# Nanobody substitutions against a Bacillus DUF2513 domain-containing protein

Target, a DUF2513 domain-containing protein from Bacillus: MKRNIELQKEILLFLEEKEDIKPLPVECMNLPSITVEDTTDPNFIPLFYQVKLLKEEGLIEANISNGDCHTVFNLTSSGQDKVQFIKNDTLFNRTLDVFKKQALPITITLLADYAKSGSVILTV

Starting nanobody (numbered sequentially, not by an antibody scheme): EVQLVESGGGLVQPGGSLRLSCAASGYTSSIYAIGWYRQAPGKGREFVAAIYNVDYTKYADSVKGRFTISRDNSKNTVYLQMNSLRAEDTAVYYCAAIRNPLNPRFYWGQGTQVTVSS

In silico complex, binder last:
């Protein structure tokens, strides 16, 4: 399974507009590019993987486990900061194109940081 | 090893109501979701409604506002209240349970027939 930056953008935008703090099952997010009816849908695992990656980046609050609950809550404080960047479609797409042409690692965080500062901060 | 038993199907006139029940037994303590699916003659199974272990319900667009899913946790029973029934709601209704969403194996009931006709 691969990082899907466009689907991650959709997830962040959805969670910004979520108006409660209650847990929501991953397959119950209303996303423009995919529909997941239930956990047997072939789109479930790819969607869950993007949620896992966003949680690991510290951008969303989610409960993910090996078997019994897979829910999203809200953006983290860091996620709120990054979502302001992704709401500007022109800036987002230009930044993404720069990263693709330079073969840079692509994450929401790296794209947002570049858009803010005009440079990529890659630390080892 | 979850067993599901559906009940409450039958024949009803258009605009009528039925309540389906799904009683779960066996290892029920960590069921992630219980849902209803239906299959009309010559068609595949389609999603109808689900209730999750996190107090969330989901409905197919075709049944929103007419069907209500609910749960009695003390009885491990899920209900589907079907109001304003239409001819296109005619199908075999199946209860399904999932315990592990990352290894999605449905535990299916036997199905109950719902027929909506004049």
């Amino acid at each position: 399974m691969k990082r899907n930056i466009e689907l991650q953008k959709e997830i962040l935008l959805f969670l910004e507009e979520k108006e409660d703090i209650k847990p929501l099952p991953v397959e119950c997010m209303n996303l423009p590019s995919i529909t997941v009816e239930d956990t047997t849908d072939p789109n479930f695992i790819p969607l869950f993987y993007q949620v896992k990656l966003l949680k690991e980046e510290g951008l969303i609050e989610a409960n993910i486990s090996n078997g019994d609950c897979h829910t999203v809550f809200n953006l983290t404080s860091s996620g709120q900061d990054k979502v302001q960047f992704i709401k500007n479609d022109t800036l987002f797409n230009r930044t993404l194109d720069v990263f693709k042409k330079q073969a840079l690692p692509i994450t929401i965080t790296l794209l947002a940081d570049y858009a803010k500062s005009g440079s990529v901060i890659l630390t080892v | 090893e979850v067993q599901l038993v559906e009940s409450g199907g039958g024949l009803v006139q258009p605009g009528g109501s039925l309540r389906l029940s799904c009683a779960a037994s066996g290892y029920t303590s960590s069921i992630y979701a219980i849902g209803w699916y239906r299959q009309a003659p010559g068609k595949g199974r389609e999603f109808v409604a689900a209730i999750y272990n996190v107090d969330y319900t989901k409905y197919a667009d075709s049944v929103k506002g007419r069907f209500t899913i609910s749960r009695d946790n003390s009885k491990n029973t899920v209900y589907l209240q079907m109001n304003s029934l239409r001819a296109e709601d005619t199908a075999v209704y199946y209860c399904a349970a999932i315990r592990n969403p990352l290894n999605p194996r449905f535990y299916w009931g036997q199905g109950t027939q719902v027929t909506v006709s004049s």

None of these binders was made or assayed; all structures and binding effects are predictions.

## Y52S+L102M

In the starting nanobody, Y52 of CDR2 lay against target P25, E27 and C28 and hydrogen-bonded to E27, while L102 of CDR3 touched target F48 and H70. Predicted binding went down sharply with Y52S+L102M. The variant had no reliable pose. Serine probably left much of the ring's space empty, although the two substitutions could not be judged separately. The starting design remained the current lead.

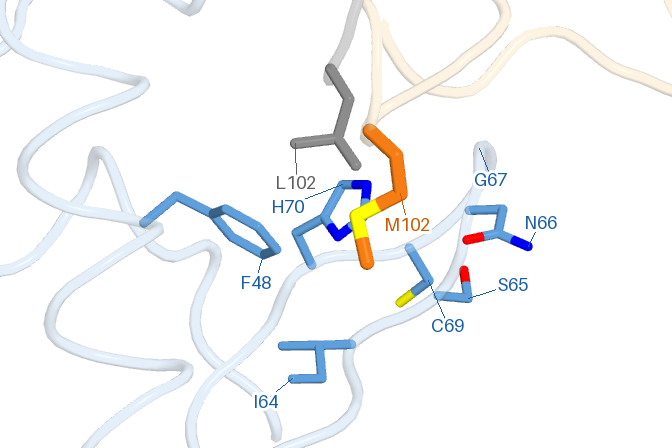
L102M overlaid on the earlier pose near target F48, G67 and H70, with the old side chain gray, the new one orange and target residues blue. Each close-up shows one of several predicted models, with close polar atoms joined by dashes; some don't hold up in repeat predictions, and the text doesn't count them.

## F106L

F106, in CDR3, rested on D38 and T40 of a target loop. Relative to the current lead, F106L left the predicted association about the same. Leucine kept the T40 contact but not the one with D38, suggesting that the phenyl ring gained little from lying beside a carboxylate. F106 was retained.

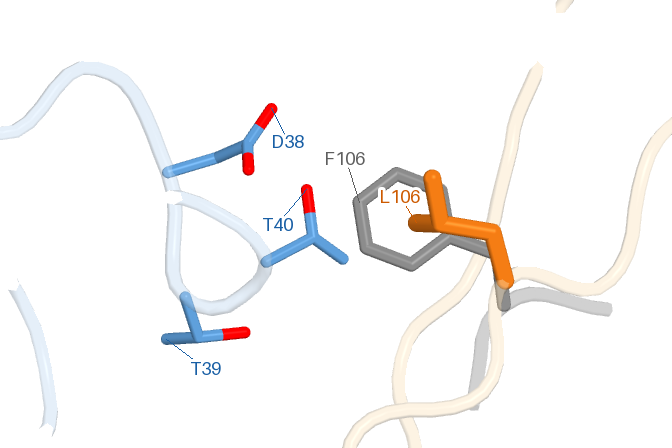
F106L beside target D38, T39 and T40.

## Y32W+R99L

Y32, in CDR1, hydrogen-bonded to target E27 and packed against E27, T39 and C69. R99, in CDR3, only grazed target G67 and D68. Together, the substitutions favored binding in the prediction, and this variant became the current lead.

W32 kept a hydrogen bond to E27 and lay across target P25, E27, C69 and H70, while L99 made no lasting contact. Binder L102 also reached target G67. Elsewhere, hydrogen bonds were lost from binder Y52 to target E27, and from binder N53 and K58 to the target backbone at D68 and V36, respectively. The broad indole, which still offers a donor, is a plausible source of the gain, but neither substitution was tried alone.

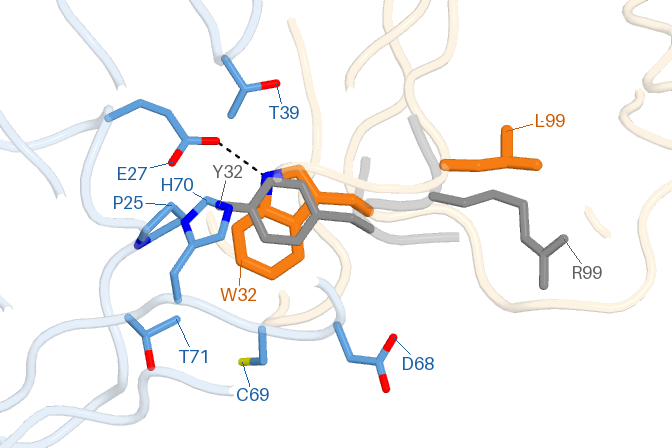
Y32W+R99L with target P25, E27, T39, D68, C69, H70 and T71.

## V54Q

V54, in CDR2, sat against the target's loop prolines P23 and P25 and its strand residue T71. V54Q underperformed the current lead by a wide margin in predicted binding. No dependable pose emerged, perhaps because a long, polar side chain suits proline rings less well than compact, nonpolar valine. V54 stayed.

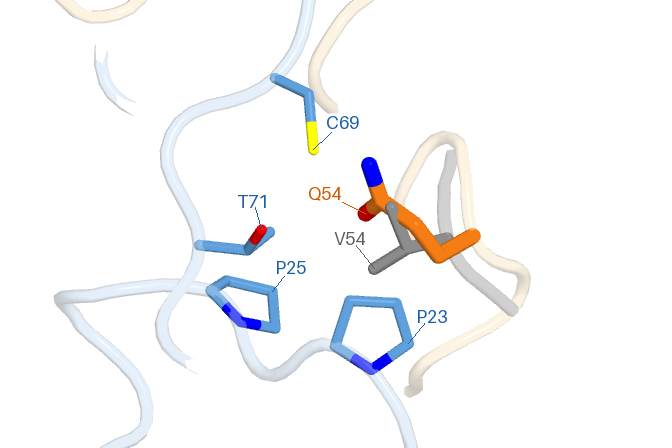
V54Q near target P23, P25, C69 and T71.

## I98N

I98, in CDR3, made only glancing contact with target D38, T39 and T40. With I98N, predicted binding stayed roughly put. Asparagine hydrogen-bonded to T39, but binder Y52 stopped packing against target E27, and binder K58 lost its bond to the backbone of target E37. These changes may have offset one another. The substitution was not kept.

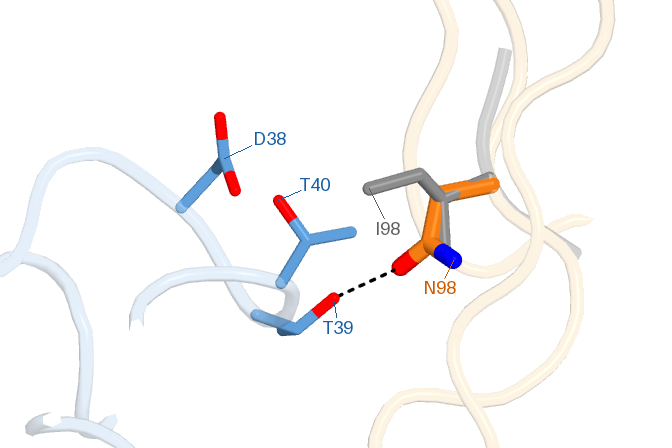
I98N alongside target D38, T39 and T40.

## V54G

This variant removed the CDR2 side chain that touched target P23, P25 and T71. Compared with the current lead, V54G greatly weakened the modelled association. The complex could not be placed with confidence. Glycine has nothing with which to cover the prolines and may also have loosened the binder's loop, and valine was retained.

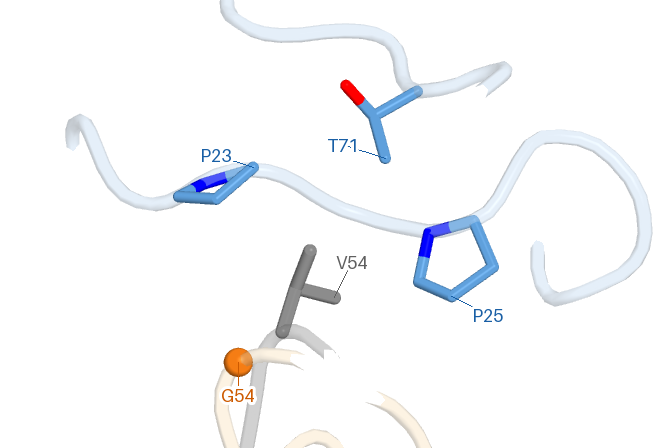
V54G overlaid on the earlier pose, with target P23, P25 and T71.

## V54P

Proline was next to replace the binder's valine against target P23, P25 and T71. The substitution strongly disfavored predicted binding and gave no trustworthy pose. Although nonpolar and close to valine in size, proline restricts the backbone and lacks an amide hydrogen, so it may have distorted CDR2. The current lead was unchanged.

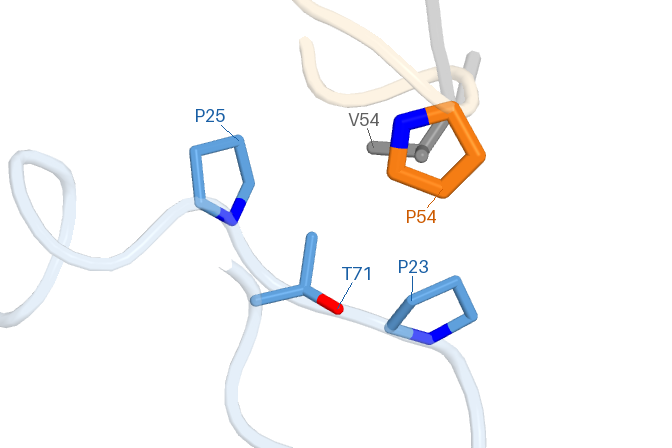
V54P superimposed on the earlier pose by target P23, P25 and T71.

## Y52F

In the current lead, binder Y52 packed against target P25 and the helical residues E27 and C28. Y52F fell far short of that design in computed binding and had no well-defined pose. Only the hydroxyl had been removed, which suggests that it mattered. The contacts did not explain why, since Y52 no longer hydrogen-bonded to E27 in the lead. Tyrosine stayed.

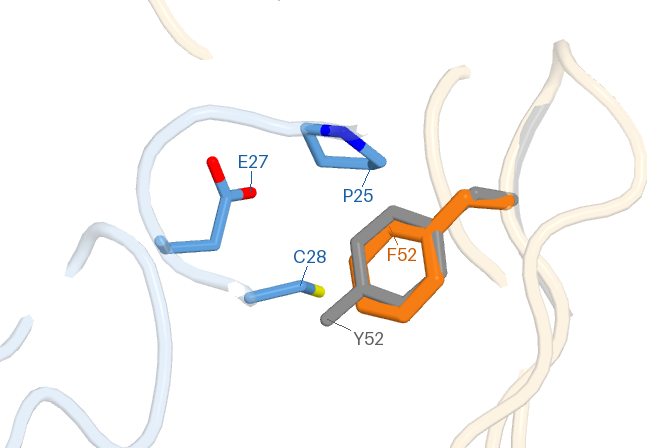
Y52F overlaid on the earlier pose, with target P25, E27 and C28.

## Y52H

Histidine replaced the same CDR2 tyrosine, which covered target P25, E27 and C28. Predicted binding went down, though less steeply than with phenylalanine. H52 touched P25 and hydrogen-bonded to E27 but no longer packed against E27 or C28. Binder W32 gained contact with target T71, and binder N100 with target G67. A smaller polar ring apparently did only part of tyrosine's job, and it was not adopted.

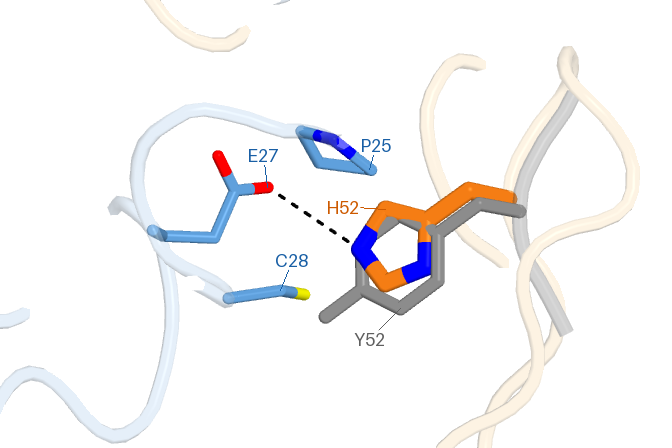
Y52H next to target P25, E27 and C28.

## F106H

Binder F106 still lay on target D38 and T40. Relative to the current lead, F106H strengthened the predicted association. Histidine preserved the T40 contact and hydrogen-bonded to D38, while binder I98 settled against both residues. Unlike phenylalanine or leucine, imidazole can donate a hydrogen bond to a carboxylate, which likely accounted for the gain. This variant became the current lead.

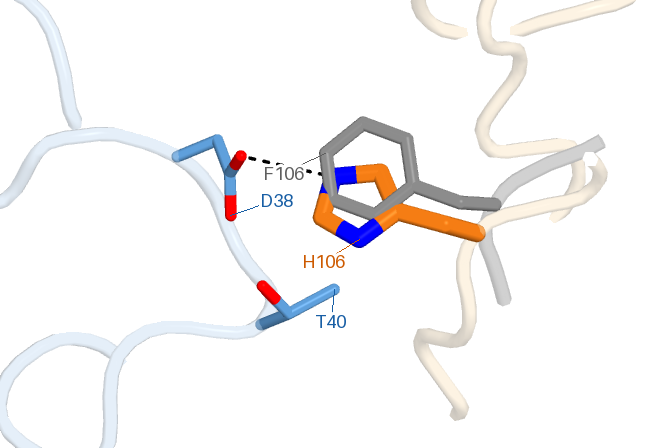
F106H with target D38 and T40.

## H106G

The newly introduced H106 bonded to target D38 and leaned on T40. Glycine at this CDR3 position disfavored binding in the model. It made no persistent target contact, and binder I98 also lost its hold on T40. The result supported the idea that the histidine side chain contributed at this loop, and H106 was kept.

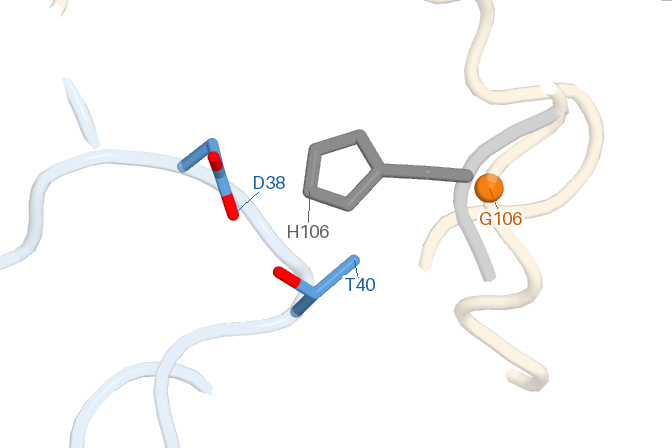
H106G with target D38 and T40.

## P101R

P101, in CDR3, touched target T39, G67 and H70 in the current lead. P101R outperformed that design in predicted binding and replaced it as the lead. Arginine packed against G67 and the target's helical F44 and F48, and its backbone hydrogen-bonded to that of G67, although binder I98 lost contact with target T40. The long side chain probably suited the aromatic rings, and replacing proline freed a backbone NH that could donate a hydrogen bond.

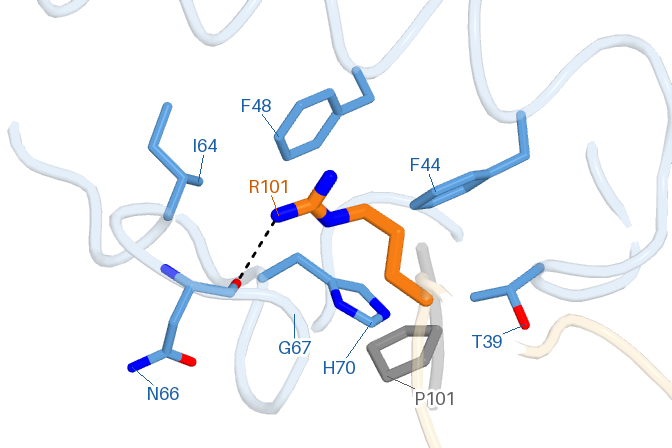
P101R among target T39, F44, F48, I64, N66, G67 and H70.

## V54I+R101L

Binder V54 contacted target P23, P25 and T71, while binder R101 lay against target F44, F48 and G67 and shared a backbone hydrogen bond with G67. Predicted binding went down with V54I+R101L, and neither substitution was carried forward.

I54 kept the prolines but lost T71. L101 preserved arginine's contacts, including the backbone bond, and added target T39 and H70, while binder L102 lost target G67. Broader packing at 101 therefore did not guarantee a better design. The cost could have come from isoleucine's extra bulk, the missing guanidinium group, or both.

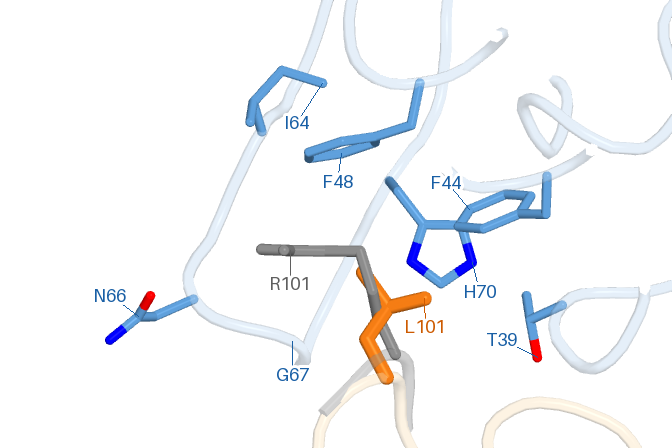
R101L with target T39, F44, F48, I64, N66, G67 and H70.

## Y56Q

Y56, in CDR2, covered target L24, P25 and C28. Against the current lead, Y56Q severely weakened the computed association, leaving no reliable pose. These target residues are largely nonpolar, and a flexible amide was probably a poor stand-in for a flat aromatic face. Y56 was retained.

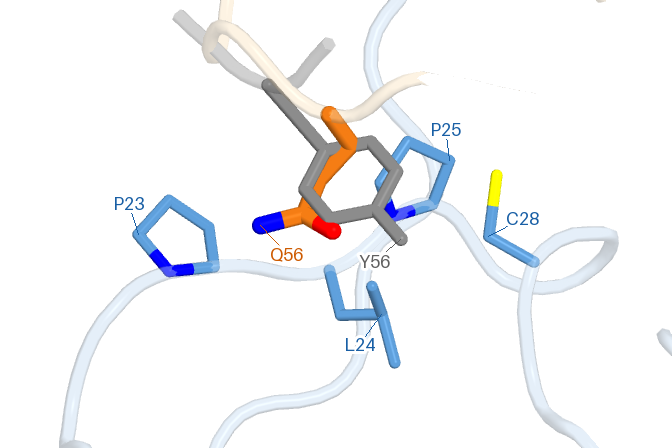
Y56Q near target P23, L24, P25 and C28.

## Y56E

Glutamate then replaced the binder's tyrosine over target L24, P25 and C28. It heavily disfavored predicted binding, and the pose was again uncertain. A negative charge near target E27 may have been unwelcome, but neutral glutamine had also fared badly, so loss of the ring was the simpler explanation. The current lead stood.

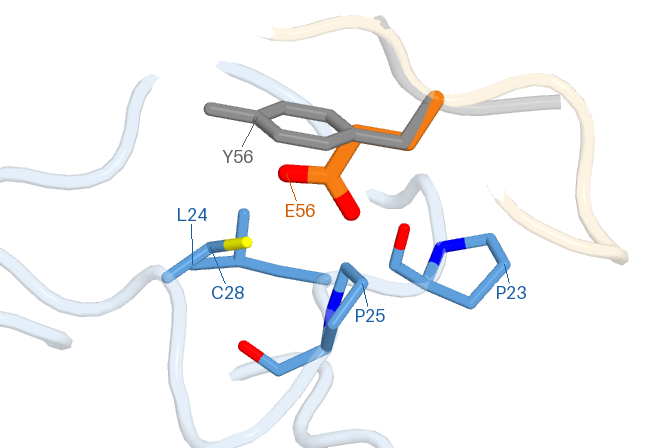
Y56E overlaid on the earlier pose, with target P23, L24, P25 and C28.

## V54S

Serine was substituted for the CDR2 valine that packed against target P23, P25 and T71. V54S trailed far behind the current lead in predicted binding. S54 only brushed the two prolines and no longer reached T71. As with the earlier variants here, valine's particular size and nonpolar shape seemed hard to replace, and it stayed.

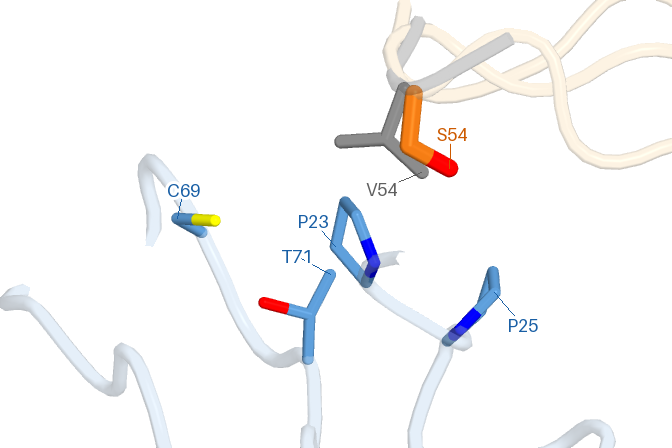
V54S near target P23, P25, C69 and T71.

## A33R

A33, in CDR1, had no stable contact with the target. With A33R, predicted binding went up, and the variant became the current lead. Arginine packed against target D38 and formed a salt bridge with it. Binder I98 gained contact with target T39 and T40, and binder R101 hydrogen-bonded to the backbone of target I64. The long, positive side chain likely helped by reaching an acidic residue beyond alanine's range, at a position with no contact to lose.

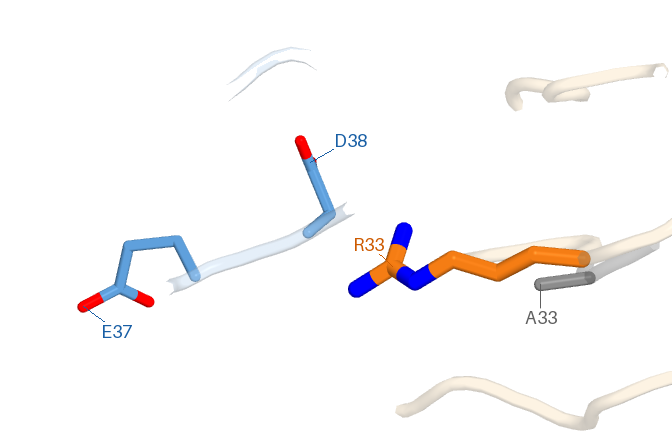
A33R beside target E37 and D38.

## Y52Q

Binder Y52 continued to rest on target P25, E27 and C28. Relative to the current lead, Y52Q greatly weakened the predicted association, and no convincing pose was found. Glutamine can form hydrogen bonds but has no ring. Taken with the phenylalanine and histidine variants, this suggested that the site needed both an aromatic surface and a polar group. Y52 was kept.

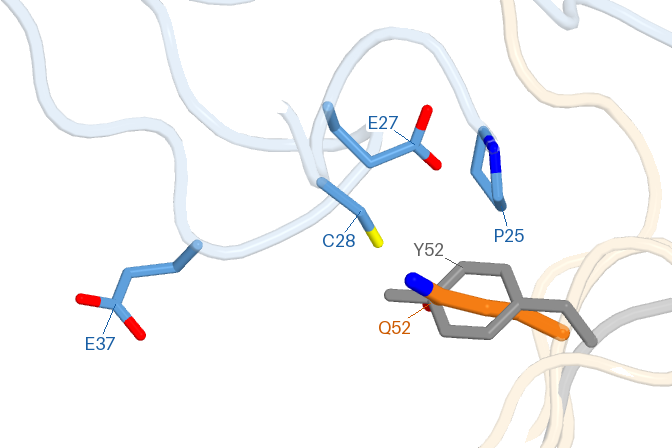
Y52Q overlaid on the earlier pose, with target P25, E27, C28 and E37.

## Final design

The best design overall carried Y32W+A33R+R99L+P101R+F106H. Its predicted binding was far better than that of the starting nanobody, and its interface was modelled with confidence.

Final sequence: EVQLVESGGGLVQPGGSLRLSCAASGYTSSIWRIGWYRQAPGKGREFVAAIYNVDYTKYADSVKGRFTISRDNSKNTVYLQMNSLRAEDTAVYYCAAILNRLNPRHYWGQGTQVTVSS

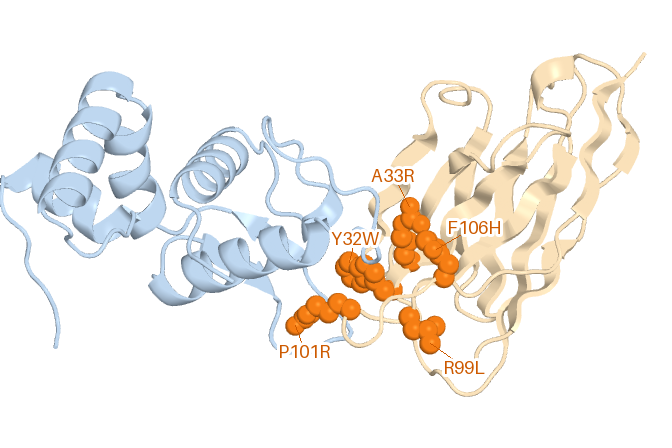
The whole final complex, with the target pale blue, the binder pale orange and the side chains that differ from the start as orange spheres.

## What the target wants from a binder

The predictions favored leaving the CDR2 residues around target P25 intact. Binder position 52 needed tyrosine against P25, E27 and C28. Position 54 needed compact, nonpolar valine against P23, P25 and T71, and position 56 preferred its aromatic ring over L24, P25 and C28. Nearby, binder W32 spanned target P25, E27 and C69 to T71 and hydrogen-bonded to E27, T39 and H70, though its benefit was never separated from that of R99L.

At the target loop from E37 to T40, the predictions favored a positive charge and a hydrogen-bond donor facing D38, supplied by binder R33 and H106. Binder I98 and P104 packed along this loop, and K58 bonded to the backbone of target E37. At binder position 101, arginine was favored over proline. In the final model it lay against target F44, F48, G67 and H70 and hydrogen-bonded to the target backbone at I64, N66, G67 and C69, with binder L102 also touching G67.

The predictions argued against replacing Y52, even with phenylalanine; against polar residues, glycine or proline at 54; against glutamine or glutamate at 56; and against removing the side chain at 106. A new hydrogen bond was not sufficient when packing was lost along with it, as with I98N and Y52H.